# Designing a nanobody against an AAA domain-containing protein

The target is an AAA domain-containing protein from Gammaproteobacteria, possibly a single domain of it.

Target sequence: MRVWAVANQKGGVGKTTSSIALAGLLAEAGKRVVVVDLDPHGSMTSYFGYDPDSLEHSSYDLFLHKGNVPQDLPGQLLLGTSHERISLLPSSTALATLERQSPGQSGLGLVIAKSLAQLWQDFDYAVIDSPRCSGC

Starting nanobody: EVQLVESGGGLVQPGGSLRLSCVGSGRILRRYNMGWYRQAPGQEPEFLARIRVSGRTTYADSVKGRFTISRDLAKSTVYLQMDYLKPEDTAVYYCNADRRPEGEEAWGQGTQVTVSS

A model of the two together, with the target as the first chain:
Amino acid sequence: MRVWAVANQKGGVGKTTSSIALAGLLAEAGKRVVVVDLDPHGSMTSYFGYDPDSLEHSSYDLFLHKGNVPQDLPGQLLLGTSHERISLLPSSTALATLERQSPGQSGLGLVIAKSLAQLWQDFDYAVIDSPRCSGC
Amino acid sequence: EVQLVESGGGLVQPGGSLRLSCVGSGRILRRYNMGWYRQAPGQEPEFLARIRVSGRTTYADSVKGRFTISRDLAKSTVYLQMDYLKPEDTAVYYCNADRRPEGEEAWGQGTQVTVSS
Repeated sequence: MRVWAVANQKGGVGKTTSSIALAGLLAEAGKRVVVVDLDPHGSMTSYFGYDPDSLEHSSYDLFLHKGNVPQDLPGQLLLGTSHERISLLPSSTALATLERQSPGQSGLGLVIAKSLAQLWQDFDYAVIDSPRCSGC
Repeated sequence: EVQLVESGGGLVQPGGSLRLSCVGSGRILRRYNMGWYRQAPGQEPEFLARIRVSGRTTYADSVKGRFTISRDLAKSTVYLQMDYLKPEDTAVYYCNADRRPEGEEAWGQGTQVTVSS
């Protein structure tokens, strides 16, 4: 599995739009893609027709186990999209608490890497929509 | 709420084939892992096949190589292709929808498959 993350730069780059476009191009090329929404605003999640305020379970759940991602949890959190080859790990607004509690990114990145390791047989690519960079 | 309707069961000779269909309400295939189970009289229910939201499939050893699960997202339908049927495959076949973190589960009413010589 190849993992791509779209980084937000100062000046308001359309990172969510770029992430969605990249996932679409890969899926049209026949690749199986998981899109991972880590932005508390949930723009990618909303794009695919889900409400990040109403989901009982989301990518936030991955971070609740002190860096130990439970077996099968990433697979259980998946939502489908209108495209057969694109699946979503949805966001929720609860992700904002992680940004305040984790000023470094080392713990967050490891949780995502462990989660994707459980999904490597399901997908060819992961496209990550990361949190906005405040004051970048 | 989730609703599932199976169809395609019937009587078939040994060595024959059947295709079962399971139509789900709404966008069920976007949220639920889908599976097929069967139960013969006096037996415990037996898992046969599952297709996950991602499209990944798994099979019970007893049917691997003979049964194939597939889906059509546009029709909200899951299929079970059953080949090389044996009298031992005689059972009521159930479609299942499962979303584990929420603890939601739904079952169809079942469709009878009878394999007789």

The site centers on the target's helices and loops from Asp72 to Glu84, flanked by Phe48 to Tyr50, Glu56, His57, and Gln118 to Phe123. Numbering runs sequentially along each chain, without an antibody scheme. All structures and outcomes here are computed, and none comes from an experiment. Each step changes the nanobody and is compared with the parent sequence, the best design up to that point.

## Step 1: Arg30Lys, Ser54Arg and Arg100Glu

In CDR1, Arg30 hydrogen-bonds to the target's Phe48, Tyr50 and Gly80. Ser54 in CDR2 touches target Asp122 and Phe123, and Arg100 in CDR3 rests on target Gln76. Predicted binding is much weaker. No reliable pose emerges, and the blame cannot be divided among the changes.

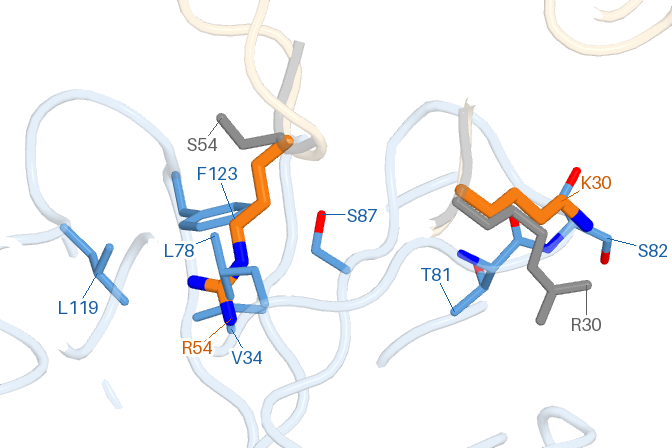
Arg30Lys and Ser54Arg overlaid on the parent pose near target Leu78, Thr81 and Phe123, with old side chains gray, new ones orange and target residues blue. Dashes in these pictures mark polar contacts in a single prediction; only those that persist from model to model count as bonds in the text.

## Step 2: Arg31Lys, Ser54Asp and Pro101His

Arg31 lies against target Tyr50, Ser54 hydrogen-bonds to target Asp122, and Pro101 sits on target His57, Gln76 and Leu77. The calculation strongly disfavors this trio and finds no dependable pose. Asp54 might repel Asp122, but that change is not tested alone.

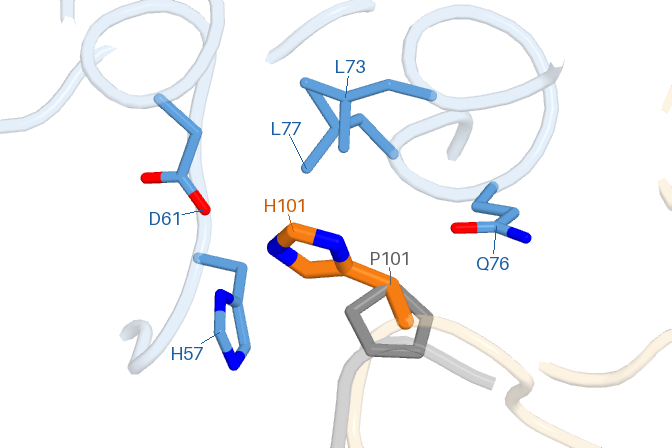
Pro101His overlaid on the parent pose near target His57, Gln76 and Leu77.

## Step 3: Pro101Ile

Here only the CDR3 proline on target His57, Gln76 and Leu77 is replaced. The modelled interaction gets stronger, and this becomes the parent sequence. Ile101 keeps all three neighbors and adds a backbone hydrogen bond to His57, although binder Arg30 loses target Phe48 and Tyr50. Isoleucine probably suits because it remains nonpolar while supplying the backbone NH that proline lacks.

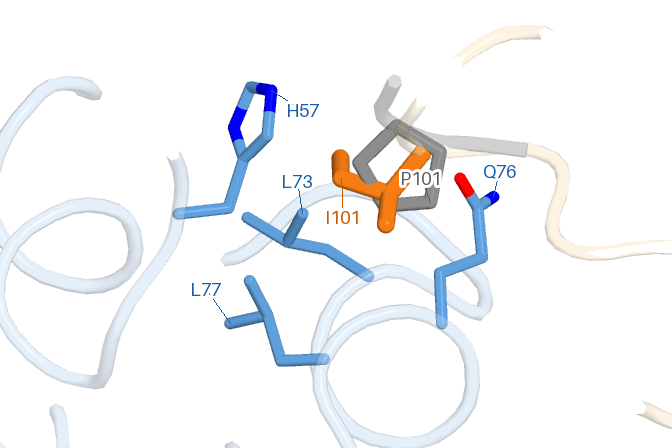
Pro101Ile beside target His57, Gln76 and Leu77.

## Step 4: Glu102Gln

Glu102 in CDR3 only grazes target His57. Removing its charge is expected to hurt. Gln102 hydrogen-bonds to target Glu56 and packs against His57, but binder Arg99 loses its bond to the target's Leu78 backbone. That loss may outweigh the local gain.

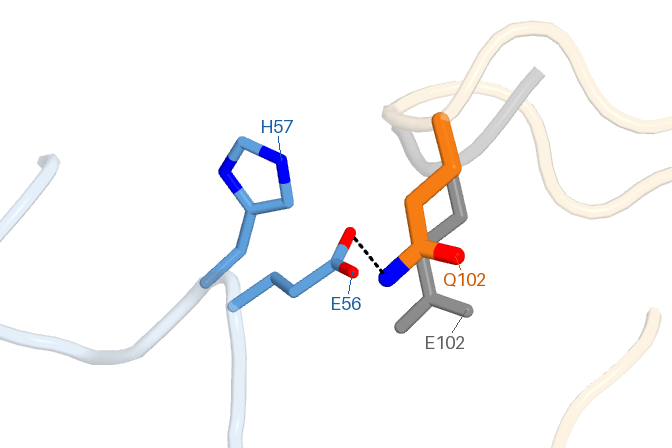
Glu102Gln beside target Glu56 and His57.

## Step 5: Ile101Asn

Ile101 covers target His57, Gln76 and Leu77. Asparagine scores far below it, with no trustworthy pose. The two are similar in size, which suggests that polarity is the problem.

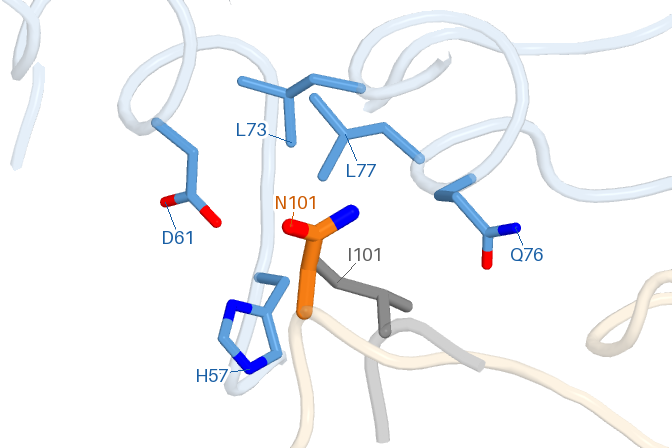
Ile101Asn near target His57, Gln76 and Leu77.

## Step 6: Ser54Arg

Ser54 hydrogen-bonds to target Asp122 and touches Phe123. With arginine, predicted binding is weaker. Arg54 forms a salt bridge to Asp122 and reaches target Leu78, while binder Val53 loses that leucine. A charge may be costly so close to nonpolar side chains, even when it finds a partner.

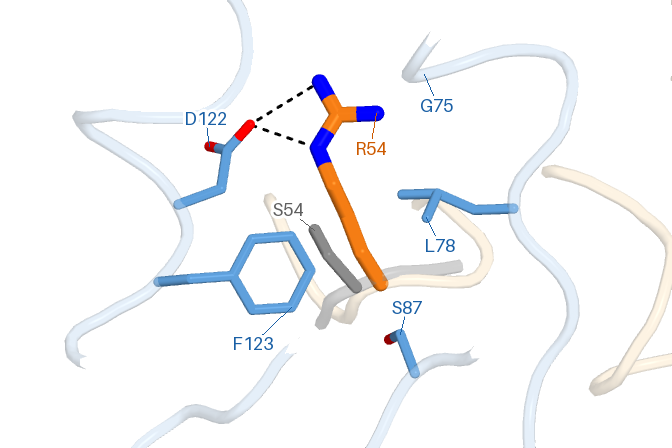
Ser54Arg among target Leu78, Asp122 and Phe123.

## Step 7: Arg99Val

Arg99 in CDR3 hydrogen-bonds to the target's Leu78 backbone. The change is expected to hurt greatly. Val99 makes no lasting contact, presumably because it has neither arginine's reach nor its side-chain donors.

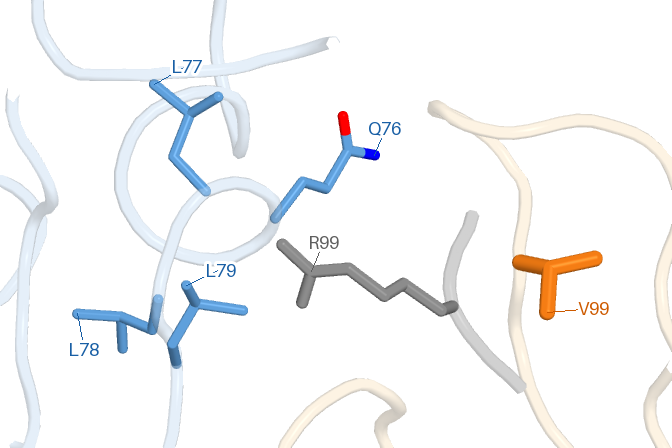
Arg99Val near target Gln76 to Leu79.

## Step 8: Ile101Ser

The isoleucine on target His57, Gln76 and Leu77 is exchanged for a small polar residue. The modelled interaction gets much weaker, and the pose becomes uncertain. Serine and asparagine both have a backbone NH, so nonpolar bulk appears necessary as well.

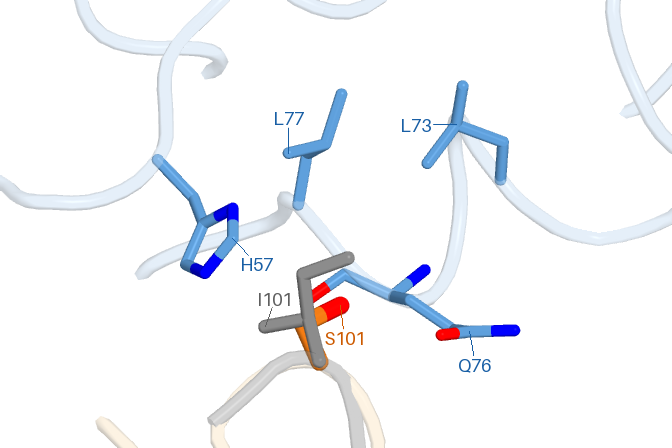
Ile101Ser overlaid on the parent pose near target His57, Gln76 and Leu77.

## Step 9: Arg31Glu

In the current parent sequence, Arg31 leans on target Leu79. Reversing its charge is disfavored by the calculation. Glu31 only brushes target Tyr50 and Leu79, and binder Arg99 loses its bond to target Leu78. The shorter side chain may cover the leucine less well.

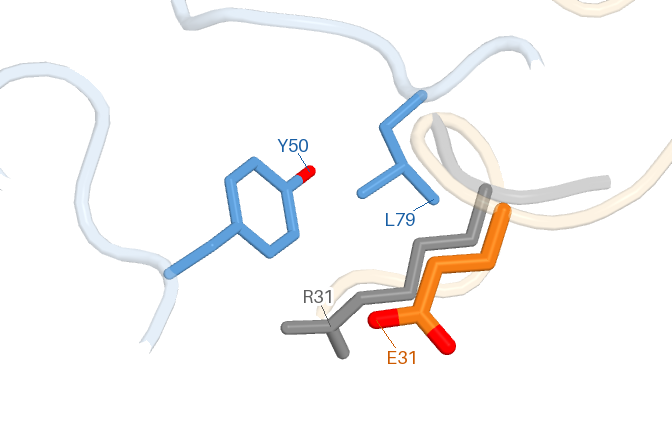
Arg31Glu beside target Tyr50 and Leu79.

## Step 10: Arg52Trp

Arg52 in CDR2 forms salt bridges with target Asp72 and Asp122. The variant scores far below the parent sequence. Trp52 finds no stable contact, and binder Ser54 and Arg56 lose their hydrogen bonds to target Asp122 and Gln121, respectively. The positive charge probably anchors this loop to the acidic patch.

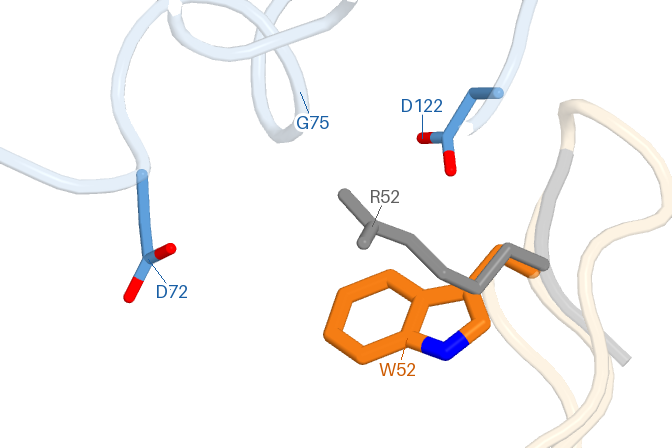
Arg52Trp near target Asp72 and Asp122.

## Step 11: Arg31Tyr

An aromatic ring replaces the arginine resting on target Leu79. Predicted binding is far weaker, and no convincing pose is found. A rigid ring may fit poorly where a flexible chain lay.

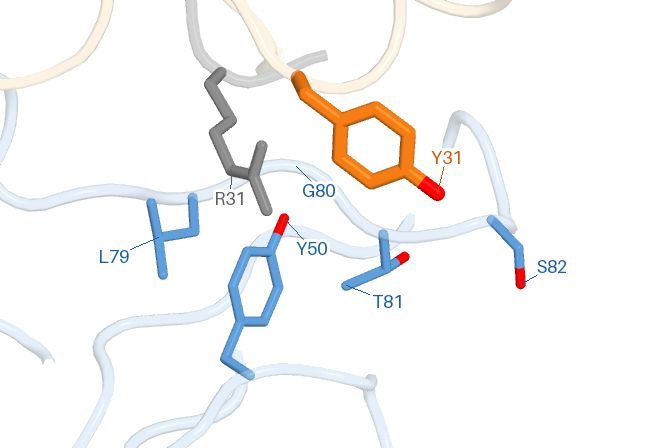
Arg31Tyr near target Tyr50, Leu79 and Gly80.

## Step 12: Val53Ser

Val53 in CDR2 packs against target Leu78 and Leu79. Serine is strongly disfavored by the calculation, which yields no secure pose. A small hydroxyl side chain is likely a poor partner for two leucines.

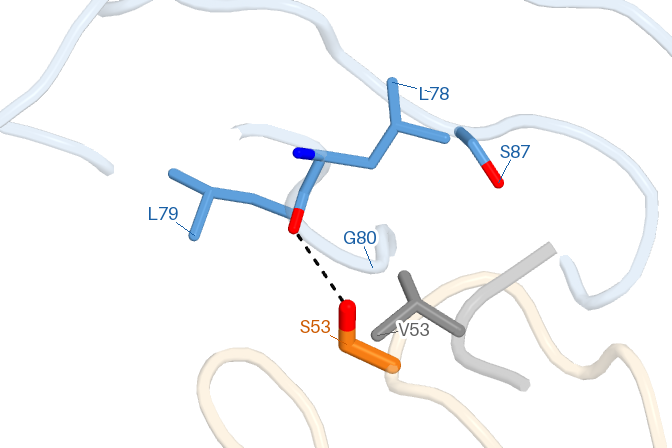
Val53Ser near target Leu78 and Leu79.

## Step 13: Ser54Tyr, Thr58Asn and Asp98Tyr

Ser54 touches target Asp122 and Phe123, whereas Thr58 in CDR2 and Asp98 in CDR3 make no lasting contact. Together the changes are expected to help, and all three enter the parent sequence.

Tyr54 spreads over target Gly75, Leu78, Leu119, Asp122 and Phe123, while Asn58 and Tyr98 stay off the target. Binder Val53 gives up Leu78, and Arg56 gives up target Gln121. An uncharged ring filling this largely nonpolar patch is a plausible explanation, but no variant isolates its contribution.

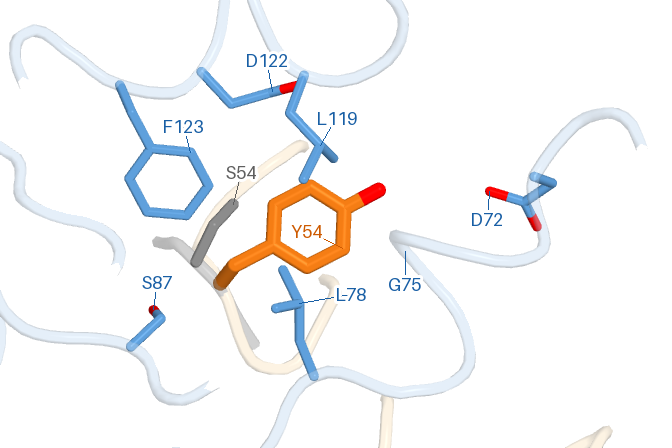
Ser54Tyr among target Gly75, Leu78, Leu119, Asp122 and Phe123.

## Step 14: Arg56Ile

Arg56 in CDR2 now pairs with target Asp122 and hydrogen-bonds to the Gln118 backbone. The modelled interaction gets much weaker. Ile56 still touches Asp122 but can form neither polar link, and binder Arg52 loses its salt bridge to target Asp72. Packing alone seems insufficient here.

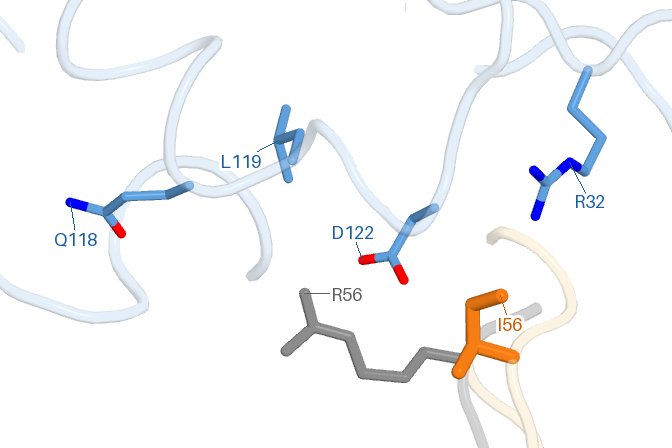
Arg56Ile beside target Gln118 and Asp122.

## Step 15: Arg31Tyr

This change is repeated in the newer parent sequence, where Arg31 still lies on target Leu79. It again scores far below its parent. The pose shifts: Tyr31 lands on target Gly80 and Thr81, binder Arg30 loses its backbone bond to Gly80, and Val53 leaves Leu79. The ring apparently cannot be accommodated without displacing its neighbors.

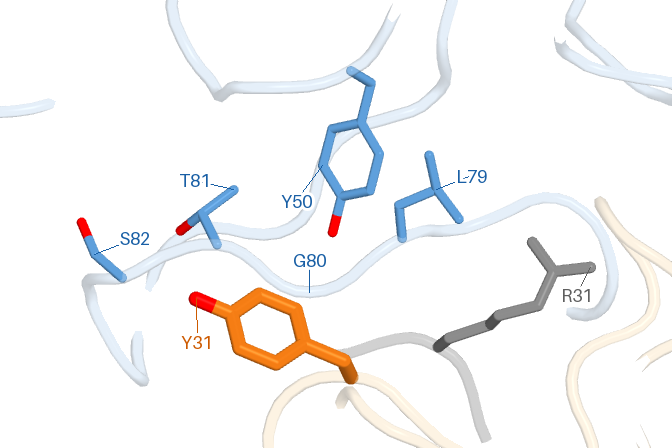
Arg31Tyr near target Leu79, Gly80 and Thr81.

## Step 16: Arg30Lys, Tyr54Ala and Arg99His

Arg30 holds target Gly80 and Thr81, Tyr54 covers the patch around target Phe123, and Arg99 hydrogen-bonds to the target backbone from Gln76 to Leu78. Predicted binding is much weaker, with no credible pose. Losing the ring and shortening the side chain at 99 could both matter, but their effects cannot be separated.

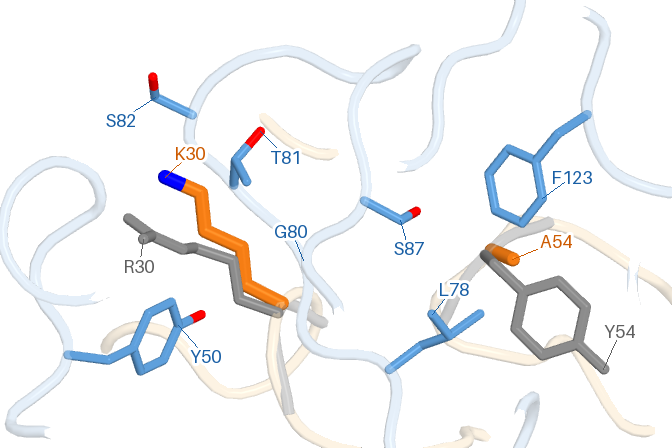
Arg30Lys and Tyr54Ala near target Leu78, Gly80, Thr81 and Phe123.

## Step 17: Asn33Asp

Asn33 in CDR1 has no persistent contact with the target. The change is favored by the calculation and is kept. Asp33 also stays off the target, and binder Arg99 stops packing on target Leu79. The contacts do not explain the gain.

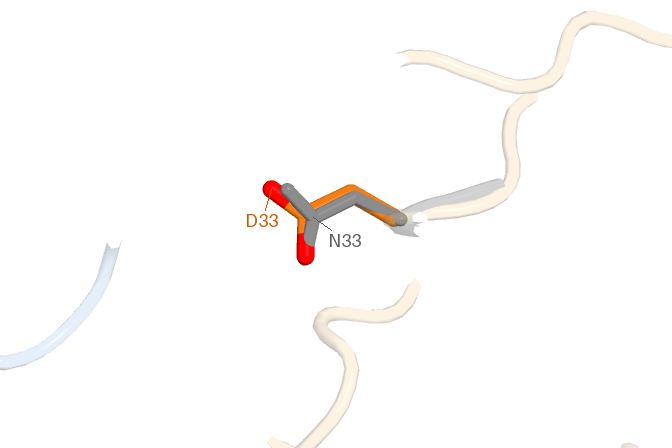
Asn33Asp, with no target residue close enough to be drawn.

## The resulting design

The best design carries Asn33Asp, Ser54Tyr, Thr58Asn, Asp98Tyr and Pro101Ile. Its predicted binding is far stronger than that of the starting nanobody, and its interface is modelled with confidence.

Final sequence: EVQLVESGGGLVQPGGSLRLSCVGSGRILRRYDMGWYRQAPGQEPEFLARIRVYGRTNYADSVKGRFTISRDLAKSTVYLQMDYLKPEDTAVYYCNAYRRIEGEEAWGQGTQVTVSS

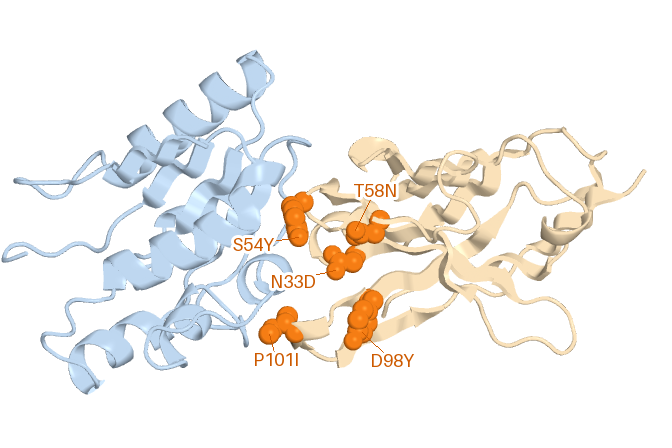
The final complex, with the target pale blue, the binder pale orange and the changed side chains as orange spheres.

## What this target wants from a binder

The predictions favor nonpolar packing supported by arginines. Binder Ile101 covers target His57, Gln76 and Leu77, and Val53 covers Leu79. Tyrosine at 54 appears to suit the patch around target Leu78, Leu119 and Phe123, although it arrives with two other changes.

Three binder arginines supply the main side-chain polar links: Arg52 to target Asp72, Arg56 to Asp122 and the Gln118 backbone, and Arg99 to the backbone of Gln76 and Leu78. Binder Arg30 pairs backbone to backbone with target Gly80, though its side chain is never tested alone. Aspartate is favored over asparagine at 33 for reasons the contacts do not reveal.

The calculations argue against small polar residues at 53 and 101, nonpolar replacements at 52, 56 and 99, and tyrosine or glutamate at 31. They also disfavor arginine at 54 and glutamine at 102, where a new salt bridge or hydrogen bond comes with weaker predicted binding overall.